# A nanobody against 7,8-dihydroneopterin aldolase

Target, 7,8-dihydroneopterin aldolase from the PVC group: MSSDRKTMDQIRLSRITLNTVIGVNPRERKTPQPVNVDLTLHLDLRAAGRRDRLRDTIDYAALVQRVRKVASKSHFRLLESLAEALAGLCLREKRVAAVDVTVEKPQALPGIGVAVTISRSR

Starting binder, a nanobody (VHH): QVQLQESGGGLVQAGGSLRLSCAASGSIDRIFYQGWYRQAPGKEREQVAGITVGGGTNYADSVKGRFTISRDNDTVYLQMNSLKPEDTAVYYCAAFAFVDDDSDDVALYWGQGTQVTVSS

Structure prediction before any mutation:
């Protein structure tokens, strides 16, 4: 019986600033632009809290480096597509039961940022 | 080391259908995202469809309602219906994967491509 995700512990990674080629406009296809990412990882943290061992939790510094690598190698057109790839990345971590991914394009329109949020689980 | 091999391309008349396959081999347990891309002569390579390990899918606007991406074990498919001459391109599959189990590095792997030609 899997646990209800809403009762699980969380690791939140906030304000991950990336540079990535994203968008449909011709200028956007050539030049990386800033994108902000928030990740909420749902998992059980009880063992890590009891034993104080890195192997009982997520190495979030390593995860952020992988997120930046995906962004640097991707040329997605839509925020939704980048969010899906990042969700897939997070769910490869065995301990992660679910992830909420928010991807924001802070300069999508003059004075207006646009963000998408998705939630994915095992 | 992930290897990707496309198949199923060919010549088809407008309005017809094709099903592309992308078989993955090697360290496939490290894959977290796969996609189909296409490149017409003189054009930039563009994403057509993508699928996550959890089954989430996304599509380019130009193919929504006509193309369907799916996954069965180590093979990702692209069902292409109601084909148009504008769909003529080399179709590539691609995968994002960890380089190894302990690496902070990820890589984007490509197949060799399969030609799709849609005649009027």

The site was largely helical. In the starting complex, binder CDR1 and CDR3 covered a mostly nonpolar patch around target Val70, Phe76, Ala85, Gly88 and Leu89, bordered by Arg66, Lys69, Lys73 and Arg92. CDR2 lay beside target Ser81 and Glu84.

All structures and binding effects described here were computed, and none was measured. Residues are numbered sequentially along each chain, without an antibody numbering scheme. Each candidate was made from the baseline, the best design up to that point, and compared with it.

## 1. G56S/F98L

Binder Gly56 in CDR2 grazed target Glu84 and Arg120, while Phe98 in CDR3 packed against target Arg66, Leu89 and Arg92. Upon G56S/F98L, the complex was predicted to form much more readily, and this candidate became the baseline.

Ser56 hydrogen-bonded to target Arg120, and Leu98 kept only the Arg66 contact. Binder Glu44 also gained a salt bridge to target Arg29, and binder Leu108 met target Lys73. The new hydroxyl plausibly helped, but neither change was tested alone.

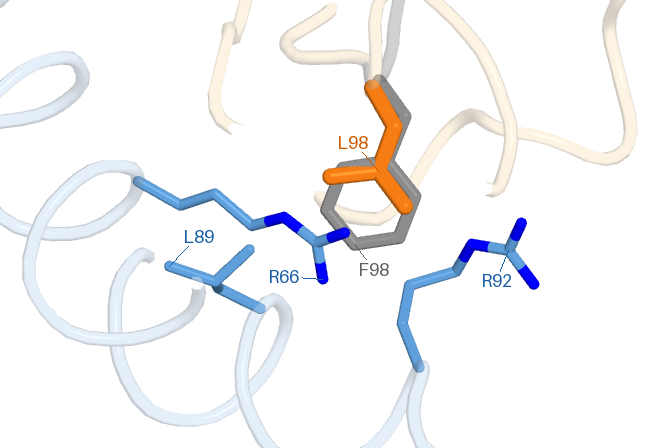
F98L beside target Arg66, Leu89 and Arg92, with the old side chain gray, the new one orange and the target blue. Each close-up shows one of several predicted models, with close polar atoms joined by dashes; the text follows the consensus of the predictions, so the two can differ.

## 2. I31V/F96L

Binder Ile31 in CDR1 brushed target Arg92, and Phe96 in CDR3 lay against target Val70, Lys73 and Ser74. The I31V/F96L variant was predicted to engage the target less strongly than the baseline did, and was dropped.

Val31 remained marginal, while Leu96 only skimmed target Val70, Phe76 and Ala85. Lost ring packing may have cost something in this setting, although the valine could also have contributed.

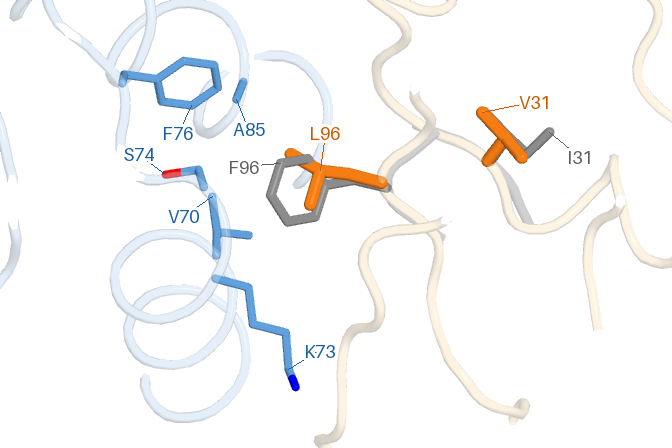
F96L and I31V, shown with target Val70, Lys73, Ser74, Phe76 and Ala85.

## 3. F32Y/Y33E

In CDR1, binder Phe32 rested on target Val70, Gly88, Leu89 and Arg92, and Tyr33 on target Phe76, Glu84 and Ala85. Carrying F32Y/Y33E, the modelled complex appeared far less stable, and the baseline stood.

No reliable binding arrangement emerged. On the earlier geometry, Tyr32 would bring a hydroxyl into a largely nonpolar patch, and Glu33 would replace a ring with a negative charge near target Glu84. Either could have been responsible.

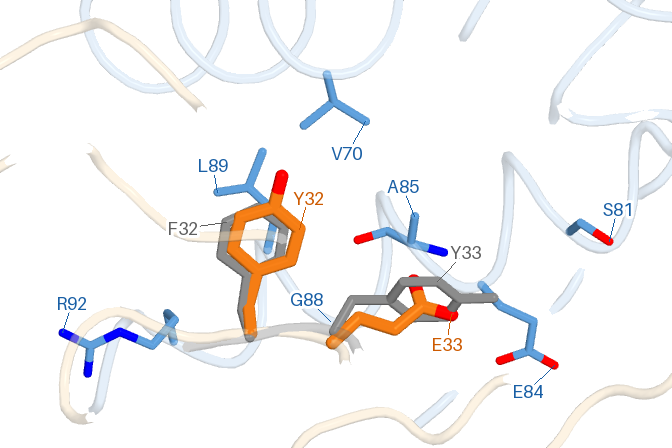
F32Y/Y33E laid onto the earlier pose, near target Val70, Glu84, Ala85, Gly88, Leu89 and Arg92.

## 4. S56N/L98F

Binder Ser56 hydrogen-bonded to target Arg120, and Leu98 touched target Arg66. Checked in silico, S56N/L98F looked like a downgrade and was not kept.

Asn56 leaned on Arg120 without the hydrogen bond, while Phe98 recovered its contacts with target Leu89 and Arg92. The extra packing did not rescue the pair, suggesting that the serine's bond, the smaller residue at 98, or both were useful.

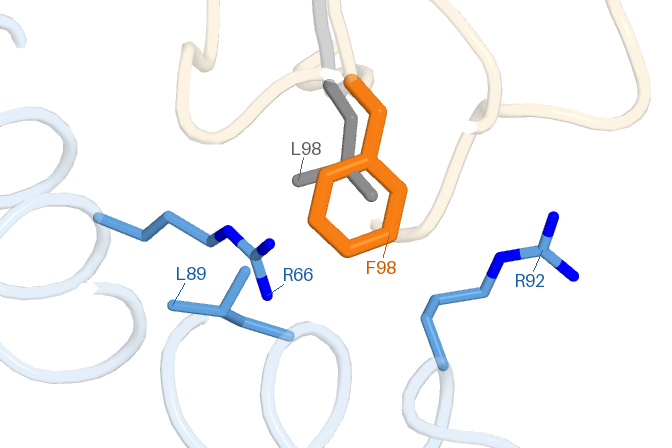
L98F beside target Arg66, Leu89 and Arg92.

## 5. D102S

Binder Asp102 in CDR3 made only glancing contact with target Arg66. With D102S, the target was expected to be held about equally tightly, so aspartate stayed.

Ser102 had no persistent partner. Despite the nearby arginine, the negative charge apparently contributed little.

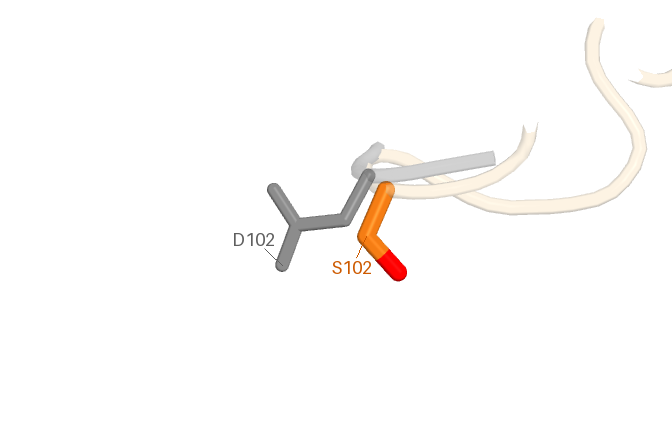
D102S, with no target residue close enough to be drawn.

## 6. T52N/F96L

Binder Thr52 in CDR2 packed against target Glu84 and Gly88, and Phe96 against target Val70, Lys73 and Ser74. In predicted binding, the T52N/F96L variant was greatly improved, and it became the baseline.

Asn52 hydrogen-bonded to both the backbone and side chain of Glu84 while staying against Gly88. Binder Ser56 gained a bond to Glu84 too, and binder Val53 settled on target Gly88 and Leu91. Leu96 again made only light contact. Since F96L had also appeared in an unfavorable pair, the CDR2 network was the likelier source of the gain, though T52N was not isolated.

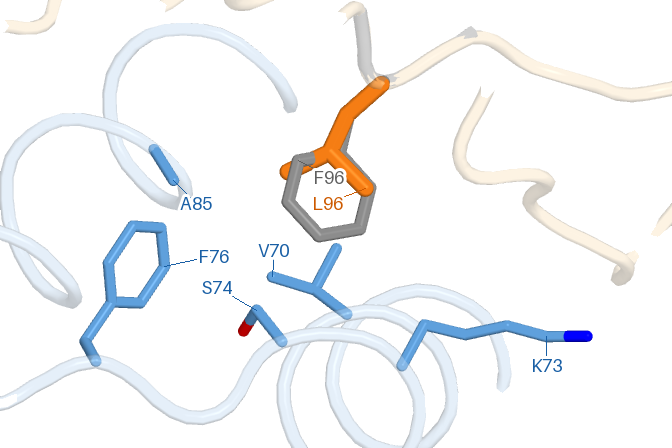
F96L among target Val70, Lys73, Ser74, Phe76 and Ala85.

## 7. F32S

Binder Phe32 spanned target Val70, Gly88, Leu89 and Arg92. Upon F32S, the complex was predicted to form far less readily, and phenylalanine was retained.

The model found no dependable pose. A small polar side chain could hardly cover the same nonpolar surface, and this single change pointed to the ring as an anchor.

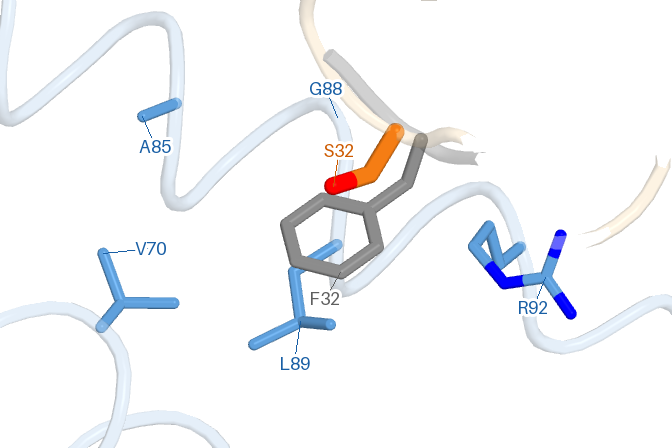
F32S near target Val70, Ala85, Gly88, Leu89 and Arg92.

## 8. L96Y/V106P

In CDR3, binder Leu96 skimmed target Val70, Phe76 and Ala85, while Val106 packed against target Arg66, Lys69 and Val70. The L96Y/V106P variant was computed to engage the target far less strongly, and was discarded.

Its placement was too uncertain to assign contacts. Proline restricts the backbone and may have distorted the loop, or the tyrosine hydroxyl may have fitted poorly. The pair could not separate these possibilities.

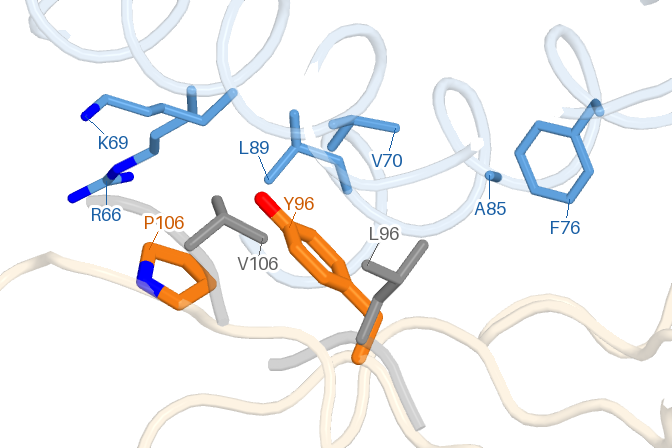
V106P and L96Y laid onto the earlier pose, with target Arg66, Lys69, Val70, Phe76, Ala85 and Leu89.

## 9. R30L/N52F

Binder Arg30 in CDR1 grazed target Arg92, and Asn52 bonded to target Glu84 and touched Gly88. Carrying R30L/N52F, the modelled complex appeared less stable, leaving the baseline in place.

The binder shifted. Leu30 packed on target Arg92, and Phe52 on target Phe76, Ser81 and Glu84. Binder Phe32 gained target Ala85 but lost Gly88 and Arg92, while binder Asp29 traded its backbone bond to Arg92 for a salt bridge. The new contacts probably did not repay the lost Glu84 bonds and the displaced anchor.

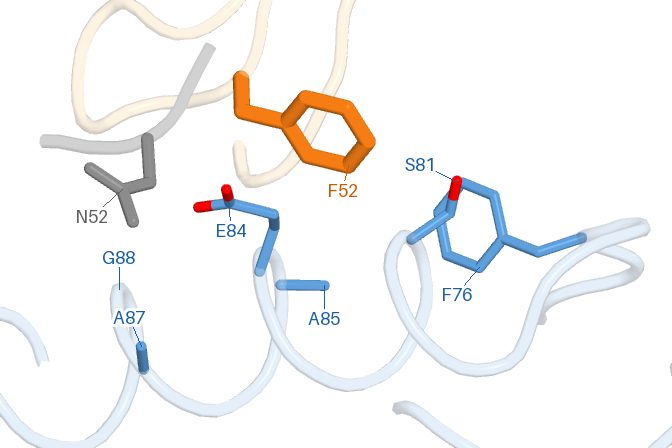
N52F near target Phe76, Ser81, Glu84, Ala85, Ala87 and Gly88.

## 10. R30K/I31L

Binder Arg30 and Ile31 both lay at the fringe of target Arg92. Checked in silico, R30K/I31L looked like a wash and was not adopted.

Lys30 put its positive charge close to Arg92, Leu31 remained peripheral, and binder Glu44 gained a salt bridge to target Arg77. These edge positions seemed to tolerate conservative changes.

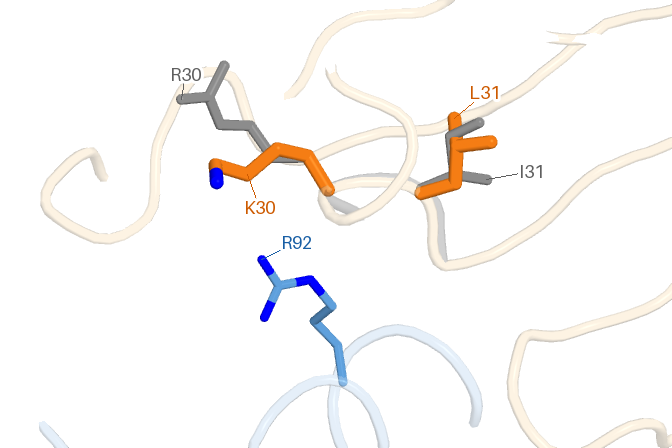
R30K and I31L beside target Arg92.

## 11. N52D

Binder Asn52 bonded to the backbone and side chain of target Glu84 and lay against Gly88. With N52D, the target was expected to be held much more weakly, so asparagine stayed.

Asp52 still packed there, but its hydrogen bonds were gone and its charge faced that of Glu84. Binder Ser56 and Asn58 also lost their hold on the glutamate. Because the two side chains are nearly the same shape, the likely cause was exchanging a hydrogen-bond donor for a repelling carboxylate.

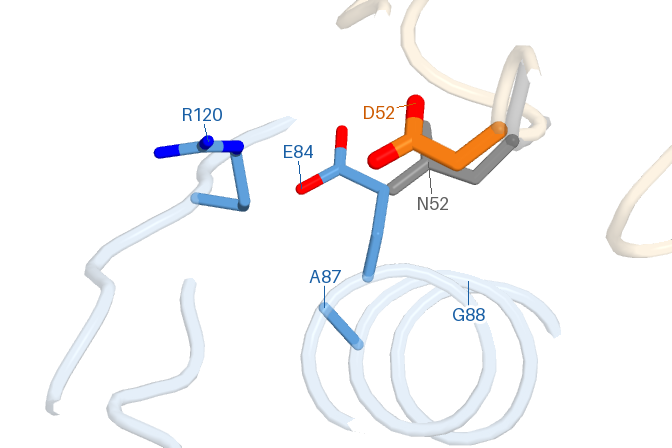
N52D near target Glu84, Ala87, Gly88 and Arg120.

## 12. G54V

Binder Gly54 in CDR2 had no lasting contact with the target. In predicted binding, the G54V variant was improved, and it became the baseline.

Val54 packed against target Leu91 and Arg122. It probably helped by covering unused nonpolar surface, which an arginine can offer along its aliphatic stem.

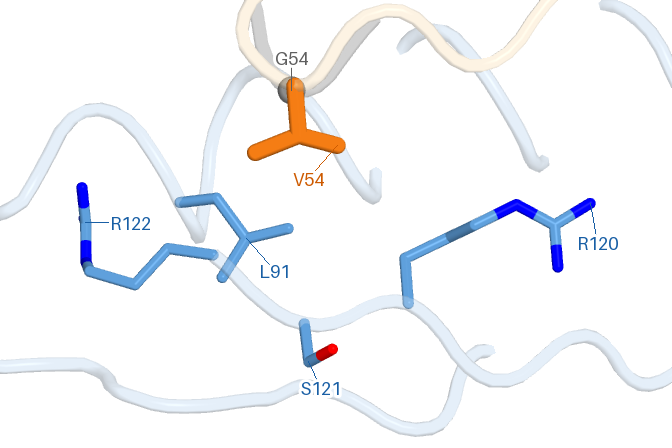
G54V beside target Leu91, Arg120, Ser121 and Arg122.

## 13. Y33R/V54I

Binder Tyr33 lay on target Phe76, Glu84 and Ala85, and Val54 on target Leu91 and Arg122. Upon Y33R/V54I, the complex was predicted to form far less readily, and both changes were dropped.

Arg33 kept Phe76 and Ala85 but lost Glu84, despite their opposite charges. Ile54 kept Leu91 and exchanged Arg122 for Arg120. Replacing the aromatic ring with a charged chain was the more drastic change and the likelier cause, but it was not tested alone.

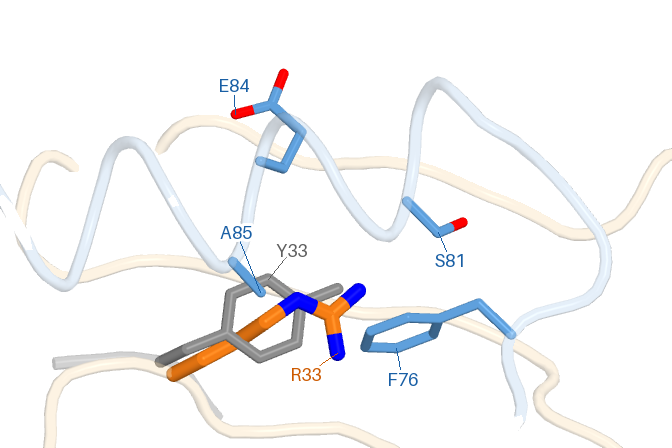
Y33R near target Phe76, Ser81, Glu84 and Ala85.

## 14. F32L

Binder Phe32 covered target Val70, Gly88, Leu89 and Arg92. The F32L variant was predicted to engage the target much less strongly, and the baseline stood.

Leu32 reached only Leu89, and the pose moved. Binder Tyr33 lost target Glu84 and Ala85, and new contacts, including a salt bridge from binder Asp29 to target Arg92, did not compensate. Hydrophobicity alone seemed insufficient: the position probably needed the breadth of a flat ring.

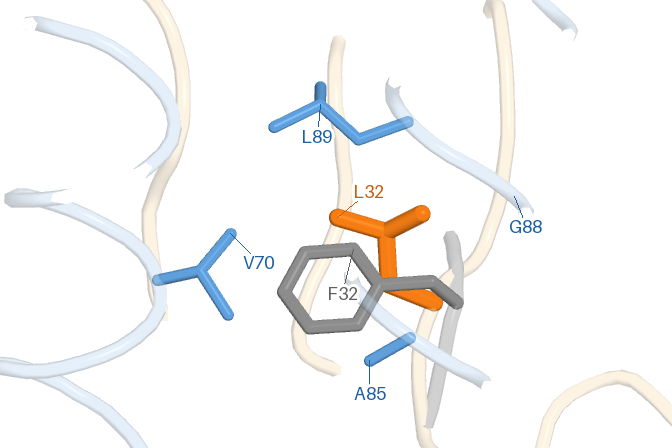
F32L with the old binder laid onto the new pose, near target Val70, Ala85, Gly88 and Leu89.

## 15. L108Y

Binder Leu108 in CDR3 rested on target Lys73. Carrying L108Y, the modelled complex appeared about as stable as the baseline, and leucine was kept.

Tyr108 packed on target Lys73 and Ser74 and hydrogen-bonded to the serine. Salt bridges also appeared from binder Glu46 to target Arg77 and from binder Asp105 to Lys73. The contacts did not explain the absence of a gain.

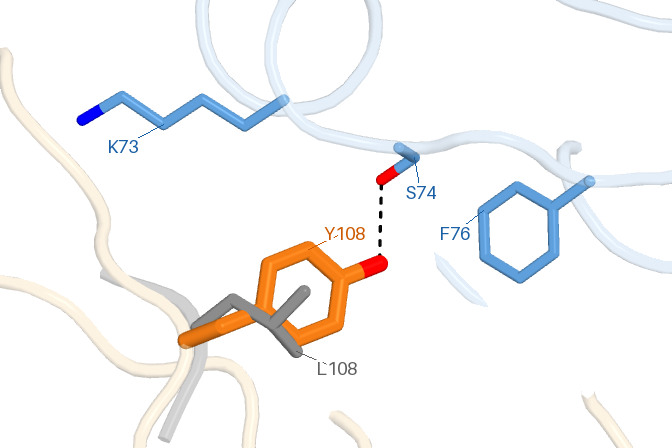
L108Y beside target Lys73, Ser74 and Phe76.

## 16. N52S/L96F

Binder Asn52 hydrogen-bonded to target Glu84, while Leu96 lightly touched target Val70, Phe76 and Ala85. Checked in silico, N52S/L96F made no appreciable difference and was not carried forward.

Ser52 only grazed target Glu84 and Gly88, and binder Ser56 lost its bond to target Arg120. Phe96 regained target Val70, Lys73 and Ser74. Restored ring packing may have offset a weaker CDR2 network, or neither difference mattered much in this background.

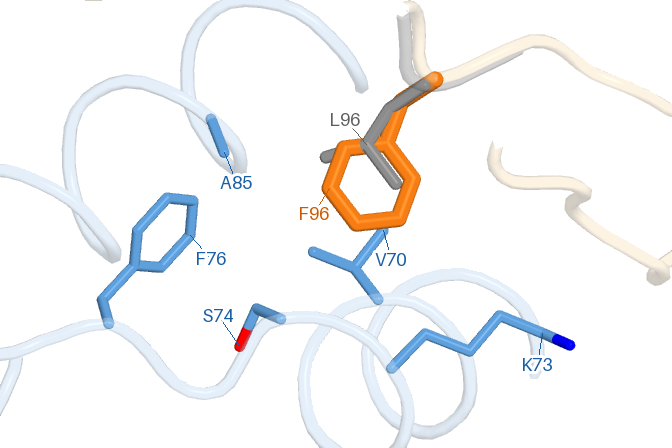
L96F among target Val70, Lys73, Ser74, Phe76 and Ala85.

## The resulting design

The best design was candidate 12, carrying T52N/G54V/G56S/F96L/F98L. It was predicted to bind far better than the starting nanobody, with a confidently modelled interface.

Final binder: QVQLQESGGGLVQAGGSLRLSCAASGSIDRIFYQGWYRQAPGKEREQVAGINVVGSTNYADSVKGRFTISRDNDTVYLQMNSLKPEDTAVYYCAALALVDDDSDDVALYWGQGTQVTVSS

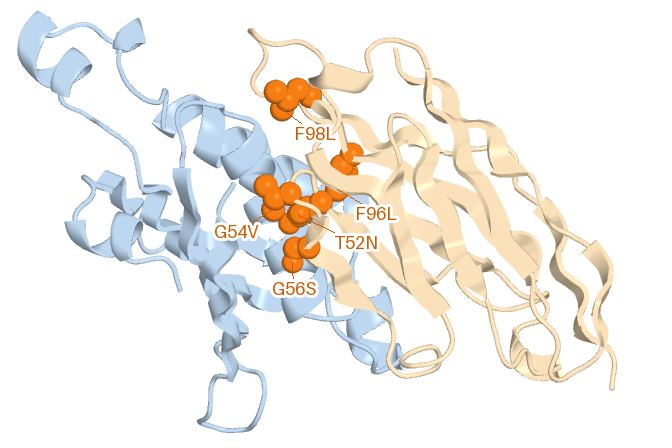
The whole final complex, with the target pale blue, the binder pale orange and the side chains that differ from the start as orange spheres.

## What the target wants

The predictions favored an aromatic core in binder CDR1. Phe32, over target Val70, Gly88, Leu89 and Arg92, could not be replaced by serine or leucine. Tyr33, over target Phe76, Glu84 and Ala85, also seemed worth keeping, although its charged replacements were tested only in pairs.

In binder CDR2, they favored compact, neutral hydrogen-bonding side chains, with Asn52 facing target Glu84 and Ser56 between target Glu84 and Arg120. Binder Val54 added useful nonpolar packing on target Leu91 and Arg122. Serine at 52 was tolerated alongside Phe96, but a negative charge there was strongly disfavored.

Binder CDR3 supplied Leu98 and Val106 against target Arg66, and acidic Asp101 and Asp105 against target Arg92 and Lys69, though none was tested alone. Position 96 accommodated leucine or phenylalanine depending on its companions, while Tyr96 with Pro106 was a combination to avoid. The conservative changes at 30 and 31 together, and the single changes at 102 and 108, had little effect. Added contacts did not reliably improve the predictions, least of all when the Phe32 anchor was displaced.